# Side-chain edits in a minibinder for SecB

The target is preprotein translocase subunit SecB.

Target sequence: MTKRSSPAKTGPQHLVLLSIDLLDSSLHYPGDHPPFESFHFDVHITSKADDEKSQVLVVVTIGVHHETIASQLGSLTINCTFTMSNFADVVRLNAAGQPDMPDDLVETLHSTALSTARGVMFATFRGTFLHHALLPLITPGSLTEDKKINS

Starting minibinder: RIYPLSLIVISIRTQGKGYYFYARLRPDGKVTFKYKGENVSDEEFEKRKKEFEKKVEKAKKEFEKAVAAQ

The predicted pose of the binder on its target:
Amino acid sequence: MTKRSSPAKTGPQHLVLLSIDLLDSSLHYPGDHPPFESFHFDVHITSKADDEKSQVLVVVTIGVHHETIASQLGSLTINCTFTMSNFADVVRLNAAGQPDMPDDLVETLHSTALSTARGVMFATFRGTFLHHALLPLITPGSLTEDKKINS
Amino acid sequence: RIYPLSLIVISIRTQGKGYYFYARLRPDGKVTFKYKGENVSDEEFEKRKKEFEKKVEKAKKEFEKAVAAQ
């Protein structure tokens, strides 16, 4: 009997945050200024699959800026490592032969890594001139989607 | 082996200032853009939009290069 069936879940099973690594941080005091009350953040999130270890690595870099200061005020880079028991079922090669994963998993891993980075940044900059630099909540599902761009 | 999966770029202001840009680059070449604007000056919005577009172009080229190198 030949069945074309795919009963396996495409969502992760036993998803674990295995480790958090502080890769880099920097702080650049801009000289005498009134305490900063607002900030602008540039965030980069890179995710990678390690198929030999069956892990997903999510690296978050946050740059901290203020509109009145031309140079970057500080930065933070962390890595979050995730495992799941069904890695091979969830992280698969697409039609172009490149690893991919479901959008729901991407959102979960990136949201988790962002929340982790927020906490690490607070602790790292606590008591400095960036004490009040708090990364806002980022919920991509509540944003207005723009047209898909292929360049 | 380590394979790239995605690149996300975000530009955001502190609490309630609005002016949020988001892009997700996928290894198959697809890109998703999202935004939320509120309480932003037009000048700042245009400046951040242009910078965001430039970053996305650079990130897309780098992502394509990394993928093609596999």
């Amino acid at each position: 009997m030949t069945k074309r069936s795919s009963p396996a879940k495409t969502g992760p099973q036993h998803l674990v945050l295995l480790s958090i690594d502080l890769l880099d941080s920097s702080l650049h005091y801009p000289g005498d200024h009134p305490p900063f009350e607002s900030f602008h953040f540039d965030v980069h999130i890179t995710s990678k699959a390690d198929d030999e270890k069956s892990q997903v690595l999510v690296v978050v870099t946050i740059g901290v800026h203020h509109e009145t200061i031309a140079s970057q005020l500080g930065s933070l880079t962390i890595n979050c490592t995730f495992t799941m028991s069904n890695f091979a079922d969830v992280v698969r090669l697409n039609a172009a032969g490149q690893p991919d994963m479901p959008d729901d998993l991407v959102e979960t891993l990136h949201s988790t890594a962002l929340s982790t980075a927020r906490g690490v940044m607070f602790a790292t900059f606590r008591g400095t001139f960036l004490h009040h630099a708090l990364l806002p909540l980022i919920t991509p599902g509540s944003l207005t989607e723009d047209k898909k761009i292929n360049s | 082996r380590i394979y790239p999966l995605s690149l996300i770029v975000i530009s955001i202001r502190t609490q309630g200032k609005g002016y949020y840009f988001y892009a997700r680059l996928r290894p198959d070449g697809k890109v998703t853009f999202k935004y939320k604007g509120e309480n932003v000056s037009d000048e700042e919005f245009e400046k951040r939009k242009k910078e965001f577009e430039k970053k996305v172009e650079k990130a897309k080229k780098e992502f394509e290069k990394a993928v093609a190198a596999q």

All structures and outcomes described here come from computation, not from experiment.

## R24Y and G29N

Incorporating R24Y and G29N is predicted to boost affinity greatly, and this candidate becomes the incumbent, the design on which further edits are made. On the binder's second strand, tyrosine replaces arginine's salt bridge to target D103 with a hydrogen bond and still rests against target V106. An aromatic ring with a polar tip may suit this partly acidic, partly hydrophobic patch of helix. Binder position 29 makes no lasting target contact before or after, but could affect the fold, so the credit belongs to the pair.

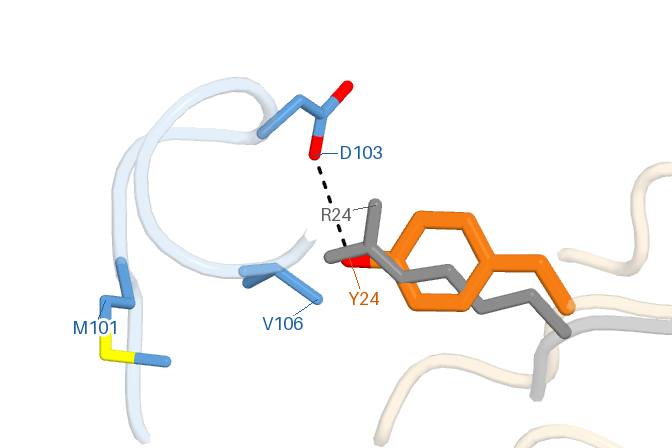
R24Y beside target M101, D103 and V106, with the old side chain gray, the new one orange and target residues blue. In every panel, a dashed line is a polar contact in that particular model; the text follows the consensus of the predictions, so the two can differ.

## V9F and I10G

Given V9F and I10G, the candidate is expected to fall far short of the incumbent in binding SecB. Both edits lie on the binder's first strand, which pairs with a target strand. Phenylalanine meets target H44 as valine does. Glycine keeps the backbone hydrogen bond to target V43 but gives up isoleucine's packing against target V43 and I138. Lost hydrophobic contact and a more flexible strand are plausible causes.

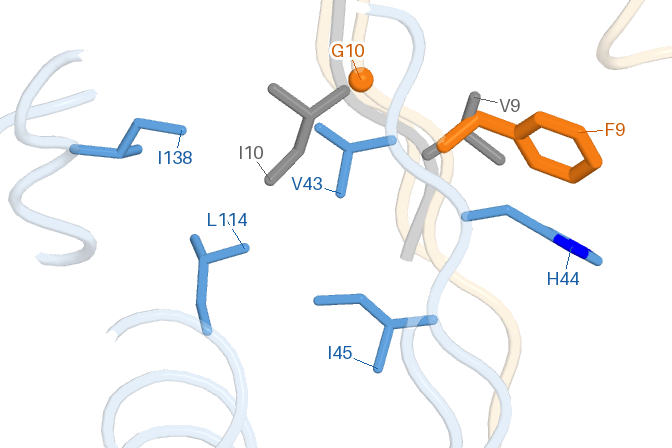
I10G and V9F with target V43, H44, I45, L114 and I138.

## I8F and F33Y

Swap in I8F and F33Y, and the design ends up a weaker binder in the model. Binder F8 retains isoleucine's contacts with target I45 and H110. On the third strand, binder Y33 loses the backbone hydrogen bond to target D146 and only grazes target L143, while its neighbors also shed contacts. That strand may sit less well, though either edit could be responsible.

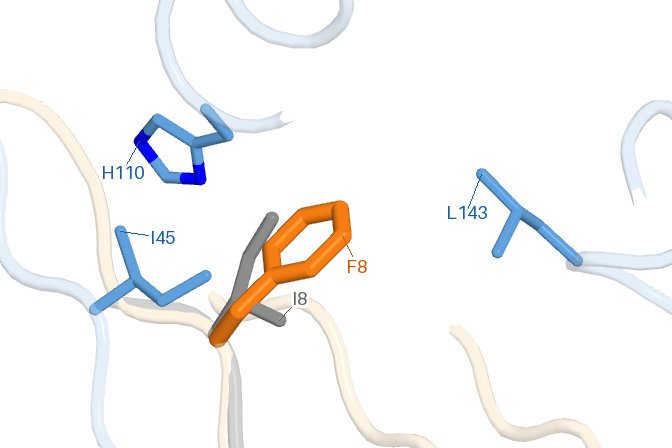
I8F with target I45, H110 and L143.

## T14A and Y24E

With T14A and Y24E, predicted binding suffers badly. Alanine preserves the binder loop's backbone pairing with target F39 but lacks the hydroxyl that also bonds there. Binder E24 loses the hydrogen bond to target D103 and most of the contact with target V106. It also brings a negative charge near that aspartate, so repulsion may compound the losses.

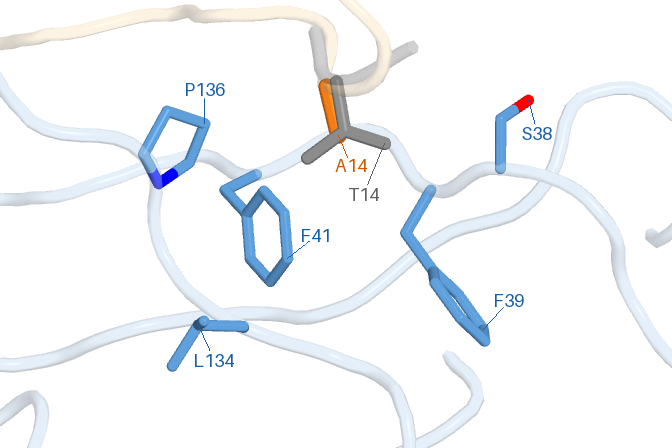
T14A with target S38, F39, F41, L134 and P136.

## T14K and Q15N

Computed affinity after T14K and Q15N stands far below that of the incumbent. Lysine reaches the backbone of target H132 but forfeits threonine's side-chain hydrogen bond to target F39. The shorter binder N15 stays against target S38 and lets go of target E37. Both replacements of binder T14 thus accompany large losses, which suggests that its hydroxyl matters, although neither is tested alone.

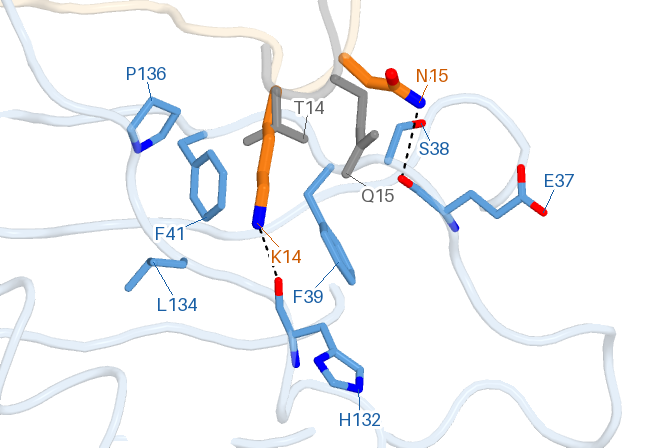
T14K and Q15N with target E37, S38, F39, F41 and H132.

## I8M and Y35R

The modelled interaction of the I8M and Y35R candidate loses strength against the incumbent. Methionine holds target I45 but no longer meets target H110. Binder R35 gives up tyrosine's backbone pairing with target T144 and its contact with target D146, and binder F33 loses its own backbone bond. Loosening of the third strand offers a likely explanation.

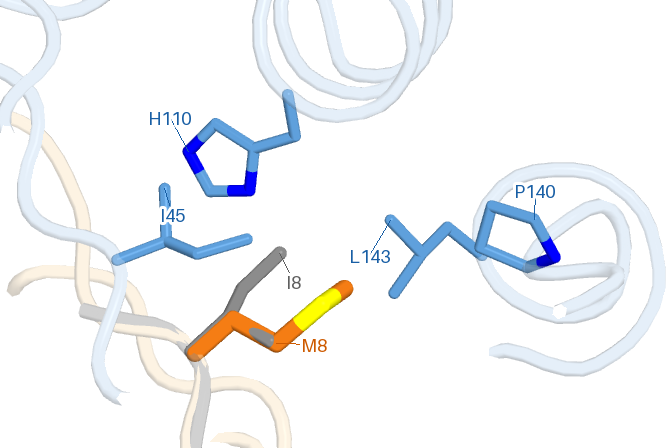
I8M with target I45, H110, P140 and L143.

## L5E and R13K

Incorporating L5E and R13K is predicted to leave affinity about the same, so the incumbent stays. Glutamate keeps much of leucine's contact, including target A49, P99 and M101, and adds a hydrogen bond to the backbone of the last. Binder K13 loses arginine's hydrogen bond to target S38 and salt bridge to target E67. Either these changes are minor or they offset each other.

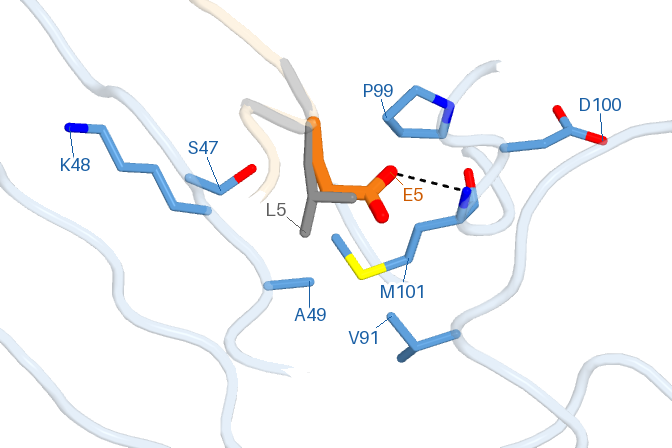
L5E with target S47, K48, A49, P99 and M101.

## S11Q and K49H

Given S11Q and K49H, the candidate is expected to fall short of the incumbent in binding. Binder S11 hydrogen-bonds to target H40 and D42, whereas the longer glutamine bonds only to the aspartate. On the binder's helix, the shorter, mostly uncharged histidine loses lysine's salt bridge to target D146. Either polar loss could contribute.

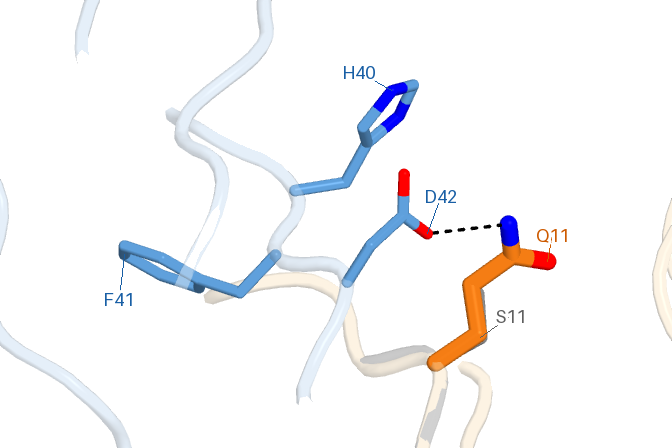
S11Q with target H40, F41 and D42.

## L5F and F33L

Swap in L5F and F33L, and the design is predicted to bind much like the incumbent, so neither is kept. The larger binder F5 extends its reach to target V56 and V106. Binder L33 keeps its backbone bond and settles against target D146 and I149. Meanwhile, binder Y24 loses contact with target V106, and binder T14 with target F41, perhaps cancelling any gain.

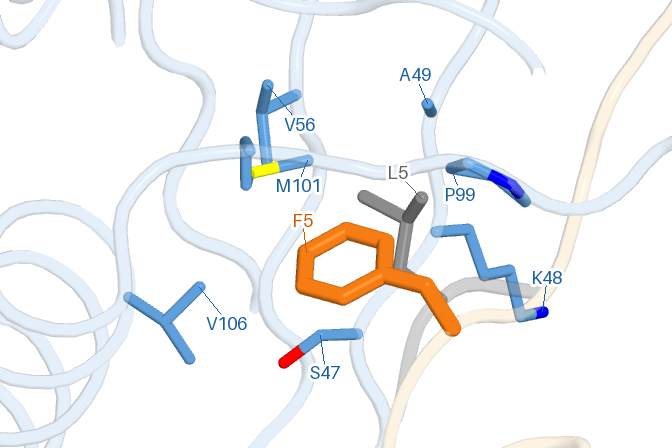
L5F with target A49, V56, P99, M101 and V106.

## I2V and Y22F

As for I2V and Y22F, computed binding is essentially unaffected, and the incumbent remains. Valine lies against target K48 and D50 just as isoleucine does. Binder F22 keeps tyrosine's contact with target L143 but loses target P140. The removed methyl and hydroxyl groups appear dispensable.

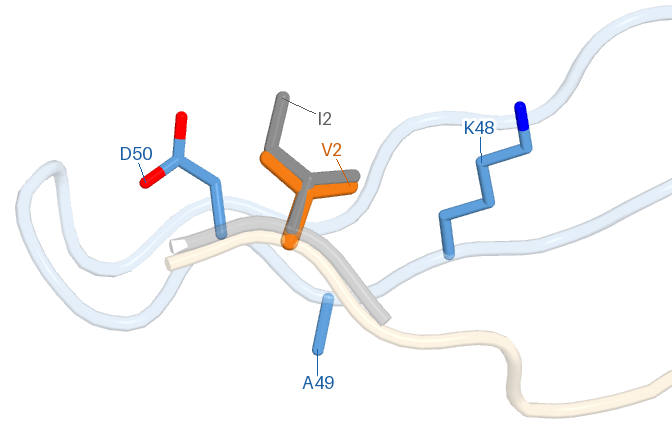
I2V with target K48, A49 and D50.

## L7K and R13Y

Predicted affinity after L7K and R13Y stands above that of the incumbent, and both first-strand edits are carried forward. Binder L7 only brushes the target, whereas lysine lies along target H44 and hydrogen-bonds to it and to target T46. Binder Y13 exchanges arginine's links to target S38 and E67 for packing and a hydrogen bond with target H40. Both seem well matched to this polar face of the target strand, though their contributions cannot be separated.

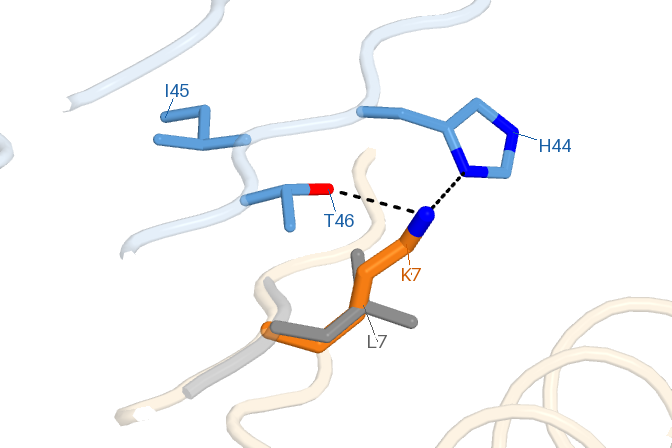
L7K with target H44, I45 and T46.

## Y13H and Y20E

The modelled interaction of the Y13H and Y20E candidate roughly keeps the strength of the new incumbent, without displacing it. Histidine still sets a ring against target H40, although the hydrogen bond disappears. Binder E20 retains contact with target I138 and the backbone of target T139, and trades a bond to target G141 for one to that threonine's side chain. Such partial mimicry may explain the tolerance.

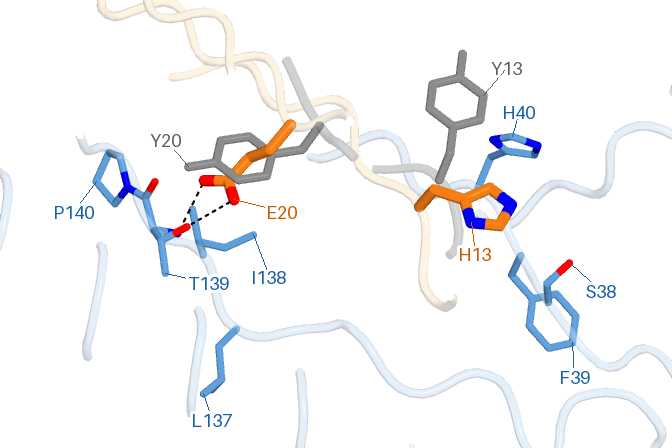
Y20E and Y13H with target H40, I138, T139 and P140.

## I8V and F33K

Incorporating I8V and F33K is not expected to alter affinity appreciably, and neither is adopted. Valine, branched like isoleucine, preserves the contacts with target I45 and H110. Binder F33 pairs with the backbone of target E145 in this incumbent and leans on target K147, while lysine makes no persistent contact. The contacts do not explain why that loss is tolerated.

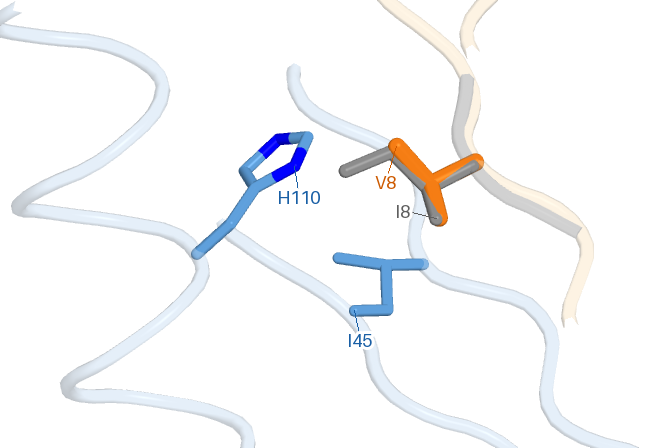
I8V with target I45 and H110.

## Y3P and K60F

Given Y3P and K60F, the candidate is expected to bind far less well than the incumbent. Binder Y3 pairs with the backbone of target A49, hydrogen-bonds to target D51 and nestles against target L93 and P99. Proline, which has no backbone NH to donate, loses all of these, and the binder shifts on the target. Disrupted strand pairing is a likely cause, but binder F60 also loses lysine's contact with target I149.

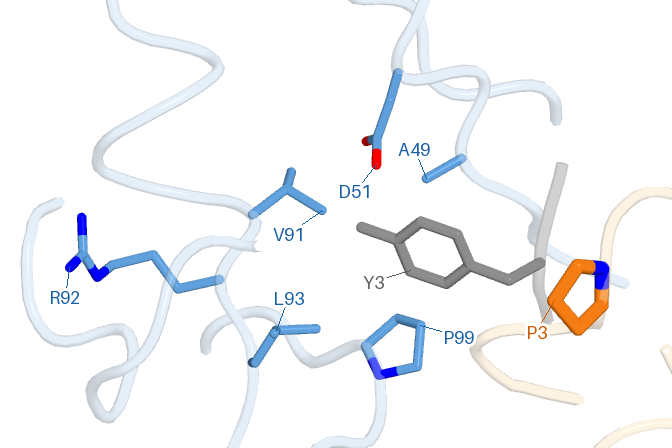
Y3P with target A49, D51, L93 and P99.

## I8V and K36F

Swap in I8V and K36F, and predicted binding ends up about level with the incumbent, which stays. Valine again maintains the contacts with target I45 and H110. Binder F36 rests on target S142, which lysine scarcely reaches, while binder Y3 loses some of its contacts. This repeat suggests that valine is an adequate substitute at binder position 8.

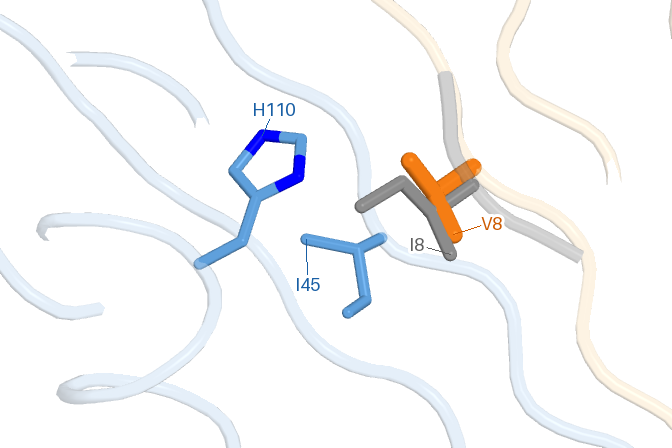
I8V beside target I45 and H110.

## Y13Q and Q70W

With Y13Q and Q70W, predicted binding suffers. Glutamine only skims target H40, losing tyrosine's packing and hydrogen bond. At the binder's C terminus, tryptophan loses a hydrogen bond to the backbone of target G97. The contrast with histidine hints that a ring helps at binder position 13, but Q70W may also account for the decline.

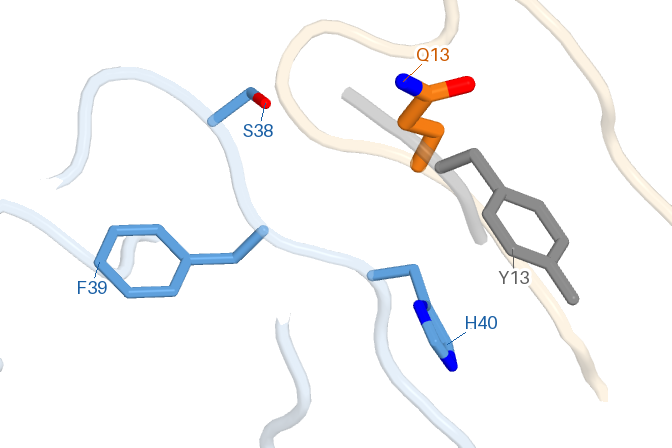
Y13Q with target S38, F39 and H40.

## The design with L7K, R13Y, R24Y and G29N

The best design overall carries these four edits. Its interface is modelled with confidence, and it is predicted to bind far better than the starting minibinder.

Final sequence: RIYPLSKIVISIYTQGKGYYFYAYLRPDNKVTFKYKGENVSDEEFEKRKKEFEKKVEKAKKEFEKAVAAQ

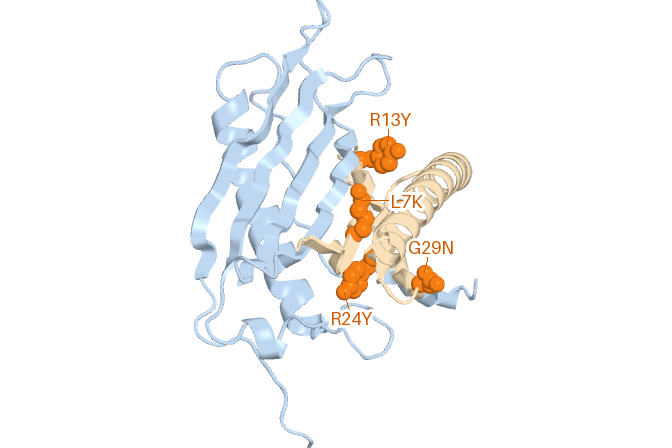
The whole final complex, with the target pale blue, the binder pale orange and side chains that differ from the start as orange spheres.

## What SecB wants from a binder

The predictions favor a first strand whose backbone pairs with the target from F39 to D51, supported by a third strand running along target L143 to K147. Because the edits come in pairs, preferences at single positions remain inferences.

On the binder, the favored hydrophobic contacts come from tyrosine at position 3, isoleucine or valine at 8, and isoleucine at 10. The favored polar contacts come from lysine at 7, facing target H44 and T46, and threonine at 14, bonding to target F39. Tyrosine or histidine suits binder position 13 against target H40, and tyrosine suits position 24 near target D103 and V106. Binder positions 2, 5, 20, 22 and 36 tolerate the replacements tried.

The predictions argue against proline at binder position 3, glycine at 10, loss of the hydroxyl at 14 and an acidic residue at 24. They also counsel caution with phenylalanine or methionine at 8, arginine at 35, and the pairing of glutamine at 11 with histidine at 49.